User: The target is D-alanyl-D-alanine dipeptidase from Actinomycetes: MRLVDVRRDSRLLVDERKWQDSAGAFANLRKGVLDRLFKAQTLLPEGMRLLFVEGYRPPSLQRHYFDEYAHQLRTDHPDWSLEQVRSAASRYVSPPEIAPHSAGAAVDLTLADADGRELDMGTRMNATPEESADACYTQADNISGGARSHRDILSTALTTAGLVNYPTEWWHWSYGDRYWALMTGAETAHYGPRELD
The starting binder is a nanobody, numbered sequentially along its chain: QVQLQESGGGLVQPGGSLRLSCAASGSTFGIFFMGWYRQVPGKERELVATIISDGSTYFADSARGRFTISRGNAKNTVYLQMNNLKPEDTAVYYCWSADLLTTTGRTWGQGTQVTVSS

Here is the predicted structure of the unmutated complex.
Amino acid sequence: MRLVDVRRDSRLLVDERKWQDSAGAFANLRKGVLDRLFKAQTLLPEGMRLLFVEGYRPPSLQRHYFDEYAHQLRTDHPDWSLEQVRSAASRYVSPPEIAPHSAGAAVDLTLADADGRELDMGTRMNATPEESADACYTQADNISGGARSHRDILSTALTTAGLVNYPTEWWHWSYGDRYWALMTGAETAHYGPRELD
Amino acid sequence: QVQLQESGGGLVQPGGSLRLSCAASGSTFGIFFMGWYRQVPGKERELVATIISDGSTYFADSARGRFTISRGNAKNTVYLQMNNLKPEDTAVYYCWSADLLTTTGRTWGQGTQVTVSS
């Protein structure tokens, strides 16, 4: 049930460029999820590697992101009930009670070449539908053929390793959380949101 | 509250086809997952197929390749197209739904019987 720091294993490339957190919360992950990433990496074409960007997200940070987006929706839809706002917001930003990142079960991933350079995936990670004309959706067709191929490579490897994708975010994959269980028909989730030890 | 109503079950010969429908009513704007489970008497319910709000699908191994799942234009109706039916597909088929917010799981329909027999 404990989280592991993925930076302690050199088999996985980790992008540390945007994180100034001395505790390294972003680099933590459930061991069962990490083992599946290693499996997925063995399925990539020679010369490609997974690039890990974010795993664990503290519930307080997740709450901040959720509240920020929900506030924007209330501004844009002043006639919606709080329930409608919460439901619509959760389609894009999970509330902390069910957030796969806060369970240590989700990863934001991209692909890199043998030199560690990011491959073209069609959008930056965390691109919004508005800024990308929906190109952030995993199955988008308004991206280059090369980006389509890279997304298909990533998706096939992660799916074979047992992860599921959140379809509005080509980079977001999870295993063992509530979303995964509902999607795949598992009886229960293996992992729930928690605080970092 | 969400209420789910299935239709389209019945008796069919092996190799035949059926199309199940499920209509959701009530507070449906929160629905993110819909799909089908089935239950053979004396056994636990098992997943058949899932469809989510963007149209992405998941199929249990027993259904993959033979069944398809789709949503209607209003997105409050889902369909299960079952082809090349086999006697082992005989079961009560339940529509289910869930939103992203609840921690307690699935809402279920009443079920519709599918019988595959000579």

Reply: All structures and binding effects here are computed and would need experiments to confirm them.

User: Does the first candidate, S56N with D99I, bind more tightly than the starting nanobody?

Reply: No, predicted binding is weaker. Binder position 56 only grazes the target either way, and I99 keeps the backbone hydrogen bond to target R178. Removing a negative charge near that arginine may hurt, but the contacts show no clear cause.

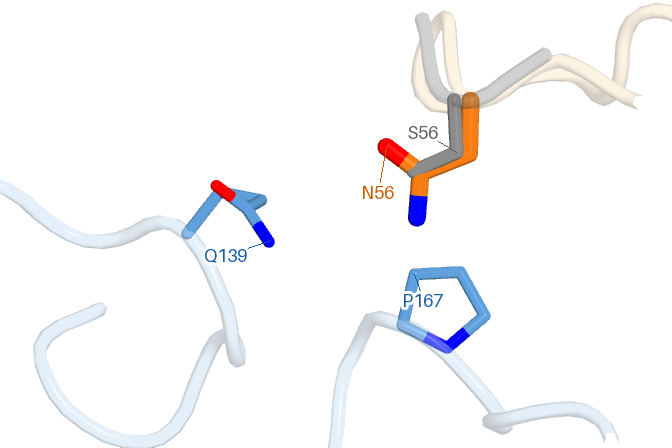
S56N near target Q139 and P167, with the old side chain gray, the new one orange and target residues blue. Throughout, dashed lines are the polar contacts of just the one model drawn; only those that persist from model to model count as bonds in the text.

User: Is F32W with W96V predicted to be the better binder?

Reply: No, far worse. Originally, binder F32 rests against target Y166 and Y179, and binder W96 against target L182. The candidate has no reliable modelled pose, so its new contacts are unknown.

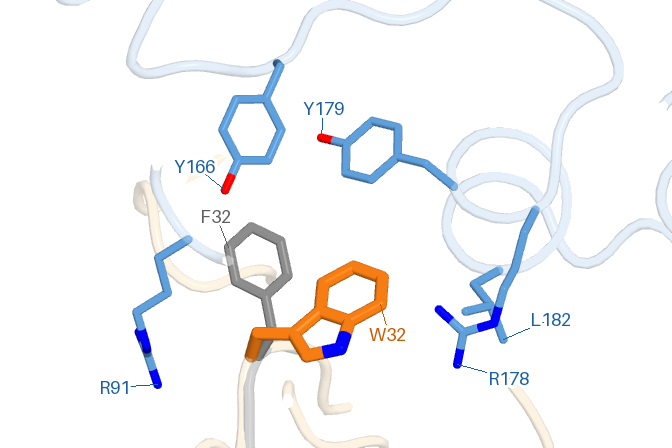
F32W laid onto the earlier pose, near target Y166 and Y179.

User: What affinity change is expected for G30Q with T103W?

Reply: A decrease. Binder G30 skims target S87, whereas Q30 finds no stable partner. Binder W103 lies against target R178 and L182, adding contact where threonine had little, so the contacts leave the decline unexplained.

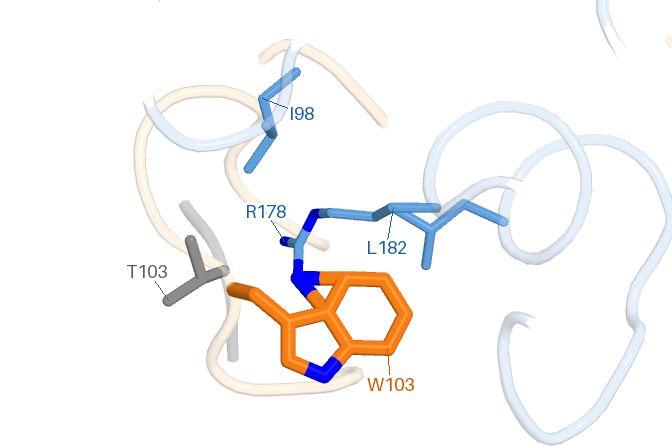
T103W beside target I98, R178 and L182.

User: Tell me if F33W with Y58N compromises binding.

Reply: Yes, predicted binding suffers badly. Binder W33 keeps target Y179 and L182 but loses M183. Binder N58 trades packing against target M183 and T184 for a hydrogen bond to the M183 backbone, and binder T50 loses its hold on M183. Uncovering this hydrophobic side chain is a plausible cause.

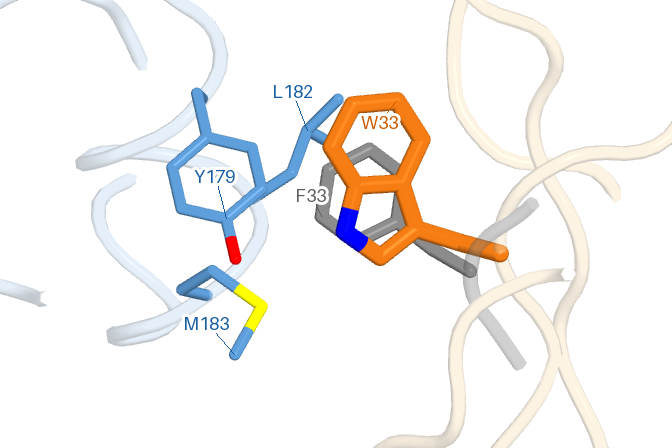
F33W beside target Y179, L182 and M183.

User: Does W96I show enhanced affinity over the running best, still the starting nanobody?

Reply: No, predicted affinity is greatly diminished, and no dependable pose emerges. As with the earlier valine, a smaller branched side chain may be unable to replace tryptophan's broad ring against target L182.

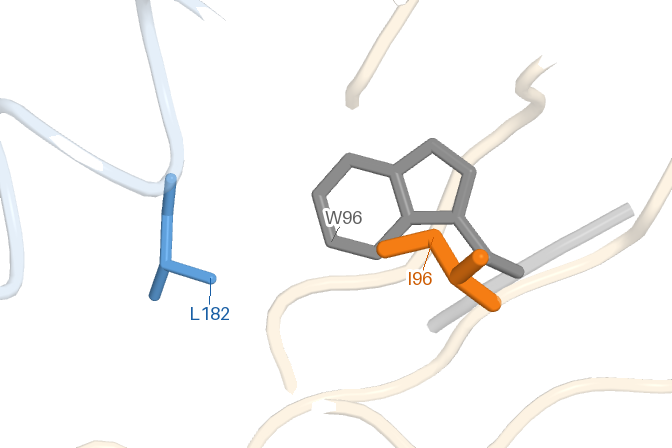
W96I beside target L182.

User: Does I52T with S53D bind more tightly?

Reply: Yes, it is predicted to, and it becomes the running best. Binder T52 keeps target M183 but gives up P167. Binder D53 forms a salt bridge with target R91, which serine hardly reached. That charge pairing could explain the gain, though neither mutation is tested alone.

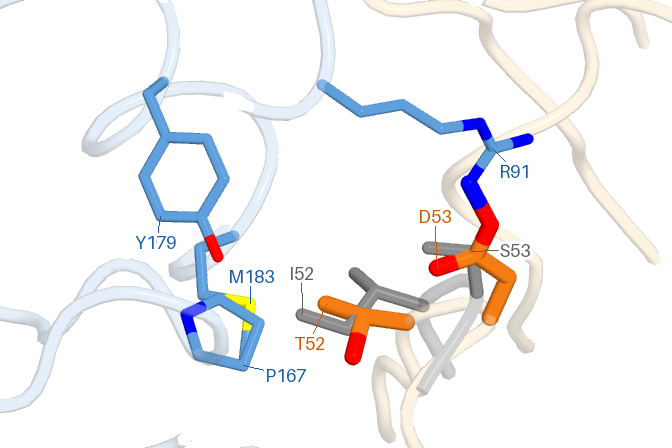
I52T and S53D near target R91, P167 and M183.

User: Is adding Y58N alone predicted to give a better binder?

Reply: No, a worse one. Binder N58 still touches target M183 and hydrogen bonds to its backbone, but loses target T184. The tyrosine ring's wider coverage seems worth more than the new bond.

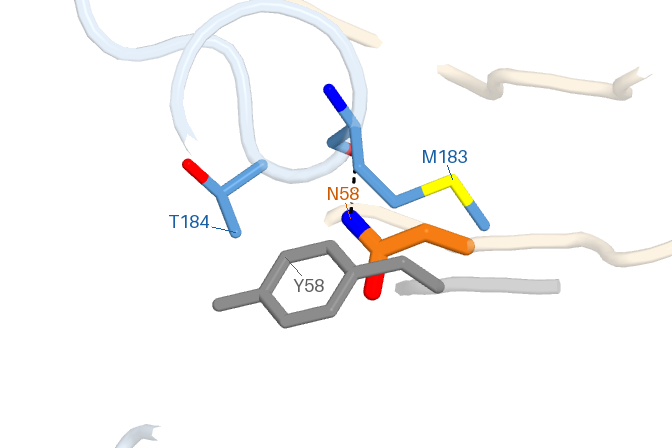
Y58N beside target M183 and T184.

User: How is affinity expected to change with L101Y?

Reply: It increases, so L101Y joins the running best. Tyrosine keeps target R86 and S87, leaves S90 and P95, and reaches E83, hydrogen bonding to it and making a backbone hydrogen bond with R86. A ring with a polar tip appears to suit this charged helix. Binder D99 also gains a salt bridge to target R178.

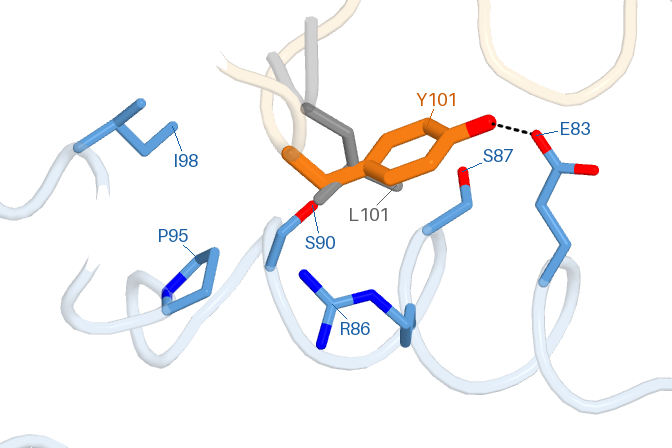
L101Y among target E83, R86, S87, S90 and P95.

User: Does T52I with D99S compromise binding?

Reply: Yes, in the prediction it does. Binder I52 regains target P167, while binder S99 keeps the backbone hydrogen bond to target R178 but loses the salt bridge. The missing charge may outweigh the recovered packing.

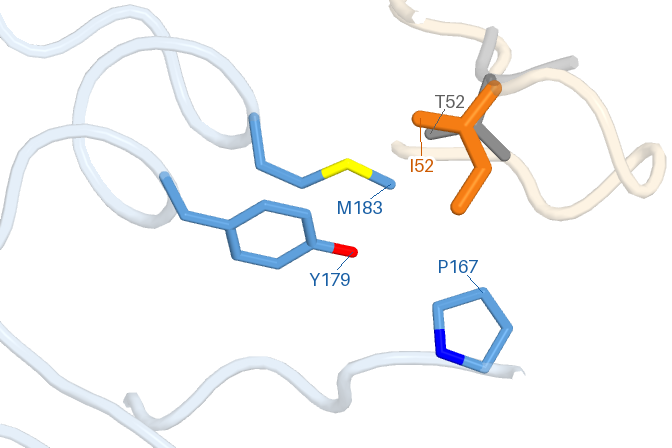
T52I near target P167, Y179 and M183.

User: Does F29N enhance affinity over the running best?

Reply: No, computed affinity is diminished. Binder F29 lies along target E83, Q84 and S87, whereas asparagine makes no lasting contact. Even this polar helix apparently rewards a large ring lying against it.

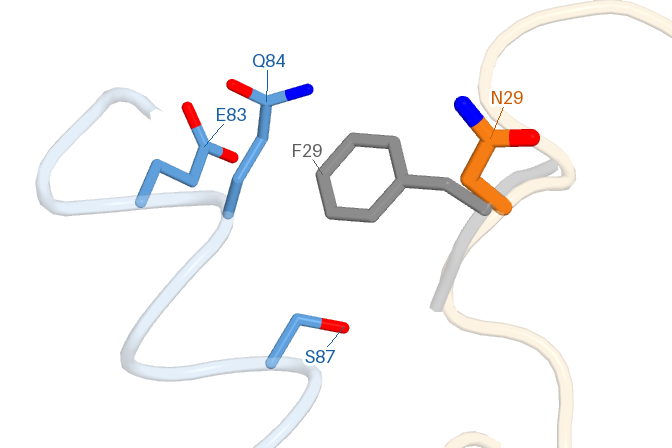
F29N beside target E83, Q84 and S87.

User: Does the T50Y candidate hold the target more tightly?

Reply: No, modelled binding is much weaker. Tyrosine still touches target M183 but loses threonine's hydrogen bond to its backbone. Binder F32 also loses target Y166 and Y179, and binder L47 loses target T184, suggesting that the extra bulk disturbs the surrounding fit.

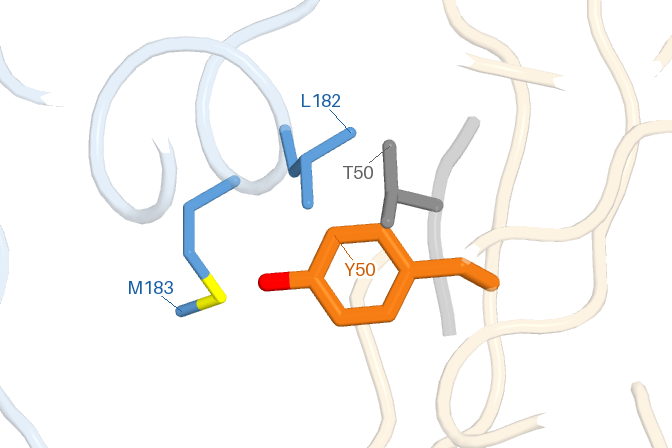
T50Y beside target L182 and M183.

User: Is Y101L with T102R predicted to be better?

Reply: No, far worse. Returning to leucine forfeits the hydrogen bond to target E83. Binder R102 keeps the backbone hydrogen bond to target R178 but brings positive charge near that arginine, which might add to the cost.

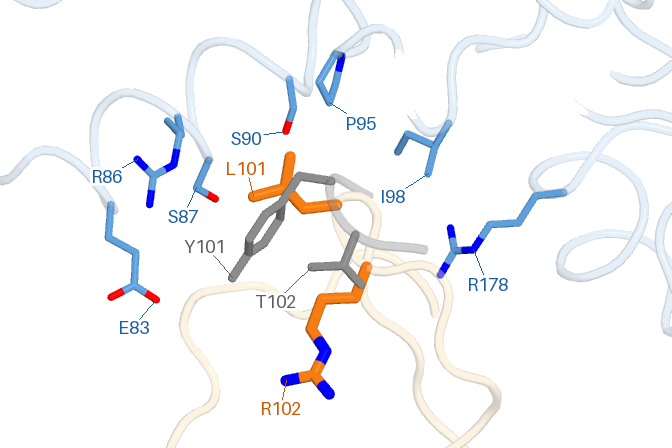
Y101L and T102R near target E83, R86 and R178.

User: What is the expected affinity change for D99W with T103A?

Reply: A large decrease. Binder W99 retains the backbone hydrogen bond to target R178 without the salt bridge, and binder A103 only brushes target I98, where threonine sat snugly. Both losses may contribute, as may the lost hydrogen bond from binder Y37 to the backbone of target G185.

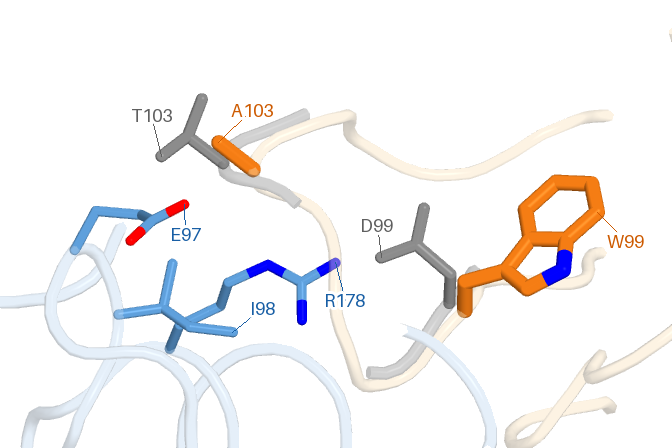
D99W and T103A near target E97, I98 and R178.

User: Tell me whether F32L with F33M compromises binding.

Reply: Yes, severely, by prediction. Binder L32 keeps target Y179 but loses R91 and Y166. Binder M33 meets the same residues as phenylalanine did, while binder W96 loses target L182 and binder D99 loses its salt bridge. The paired rings may brace the wider interface, though their roles cannot be separated here.

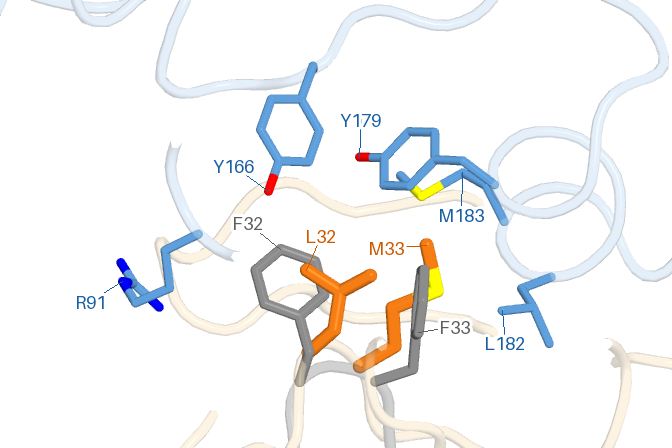
F32L and F33M among target R91, Y166, Y179, L182 and M183.

User: Does Y101K show enhanced affinity?

Reply: No, predicted affinity falls. Lysine forms a salt bridge with target E83, hydrogen bonds to S87 and keeps R86, but binder F29 loses its contact with E83. An exposed charge pair on a flexible side chain may not repay the loss of tyrosine's ring.

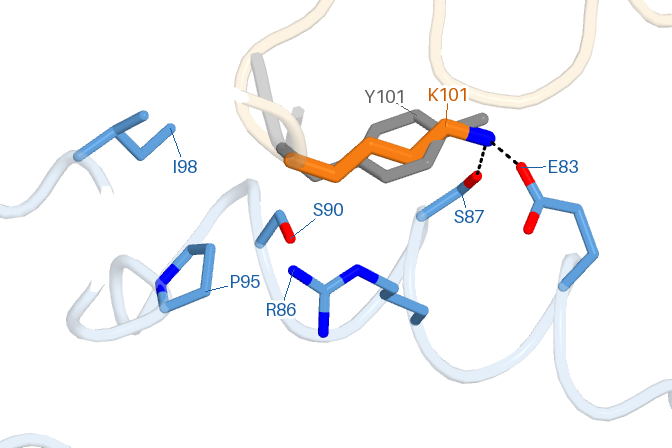
Y101K beside target E83, R86 and S87.

User: Does D99Y bind more tightly than the running best?

Reply: No, computed binding is weaker. The backbone hydrogen bond to target R178 survives, but the salt bridge goes, and binder F29 and Y101 no longer pack against target E83. This single mutation supports the inference that negative charge matters at binder position 99.

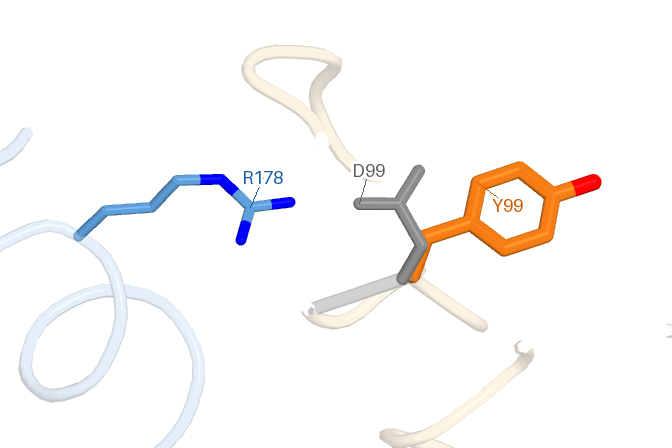
D99Y beside target R178.

User: Is R106V predicted to be the better binder?

Reply: No, far worse. Binder R106 hydrogen bonds to the backbone of target A181 and leans on L182. Valine's short, nonpolar side chain could not make that bond, but without a trustworthy pose the explanation is tentative.

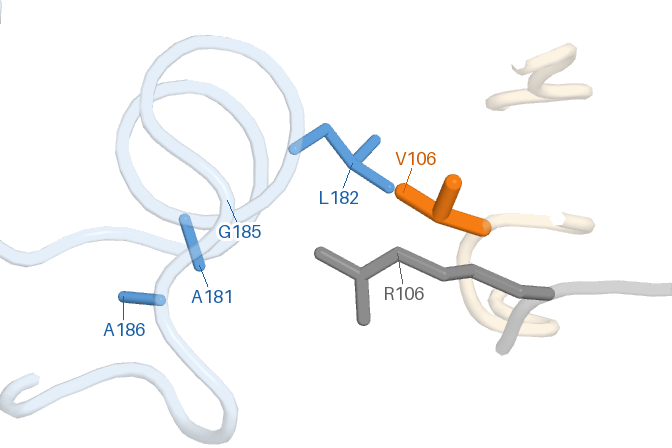
R106V near target A181, L182, G185 and A186.

User: What should D54F do to affinity?

Reply: An increase is predicted, making this the running best. Binder D54 touches only target P167, whereas phenylalanine also reaches R91, Y92, Y137, Y166 and T168. Filling this tyrosine-rich patch probably outweighs binder F32 losing target R91 and Y179, and binder L100 losing Y179.

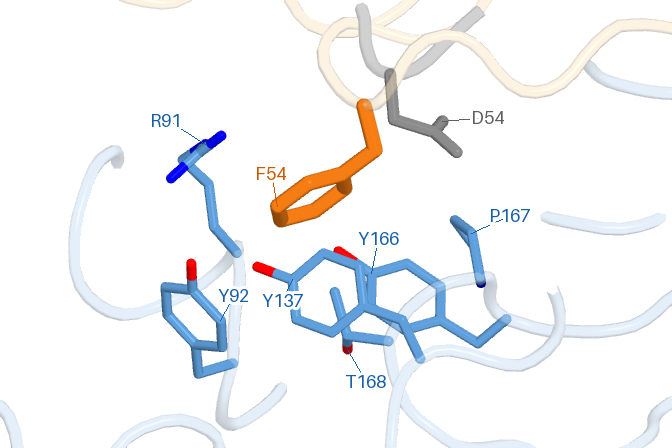
D54F among target R91, Y92, Y137, Y166, P167 and T168.

User: Which design is best overall?

Reply: The one carrying I52T, S53D, D54F and L101Y has a confidently modelled interface and is predicted to bind far better than the start: QVQLQESGGGLVQPGGSLRLSCAASGSTFGIFFMGWYRQVPGKERELVATITDFGSTYFADSARGRFTISRGNAKNTVYLQMNNLKPEDTAVYYCWSADLYTTTGRTWGQGTQVTVSS

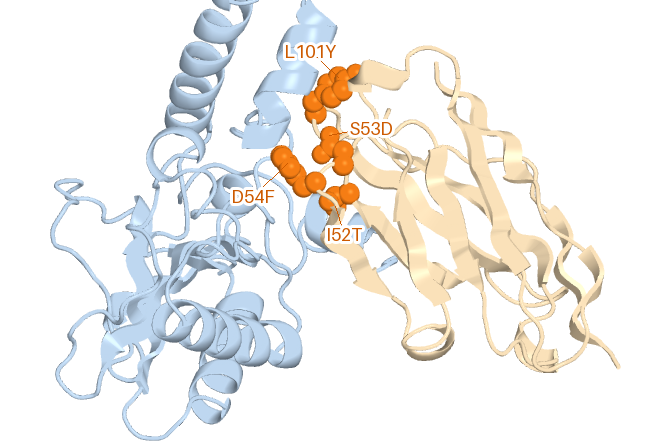
The final complex, with the target pale blue, the binder pale orange and side chains that differ from the start as orange spheres.

User: What does this target want from a binder?

Reply: The predictions favor aromatic coverage supported by well-placed charges. Binder F54 fills the patch around target Y166 and P167, with binder F32 alongside, while binder F29 and Y101 cover the target helix from E83 to S87. Binder F33, Y58 and W96 cover target L182 through T184.

They also favor aspartates at binder positions 53 and 99, facing target R91 and R178, although D53 is only seen together with T52. A compact threonine at binder position 50 and a long arginine at 106 supply hydrogen bonds to the target's backbone.

The predictions argue against shrinking the aromatic residues, removing the charge at 99, crowding position 50 or shortening 106. Size alone is no guide, since every candidate introducing tryptophan fares worse, albeit alongside another mutation. Nor does a new polar contact make up for a lost ring at binder position 58 or 101.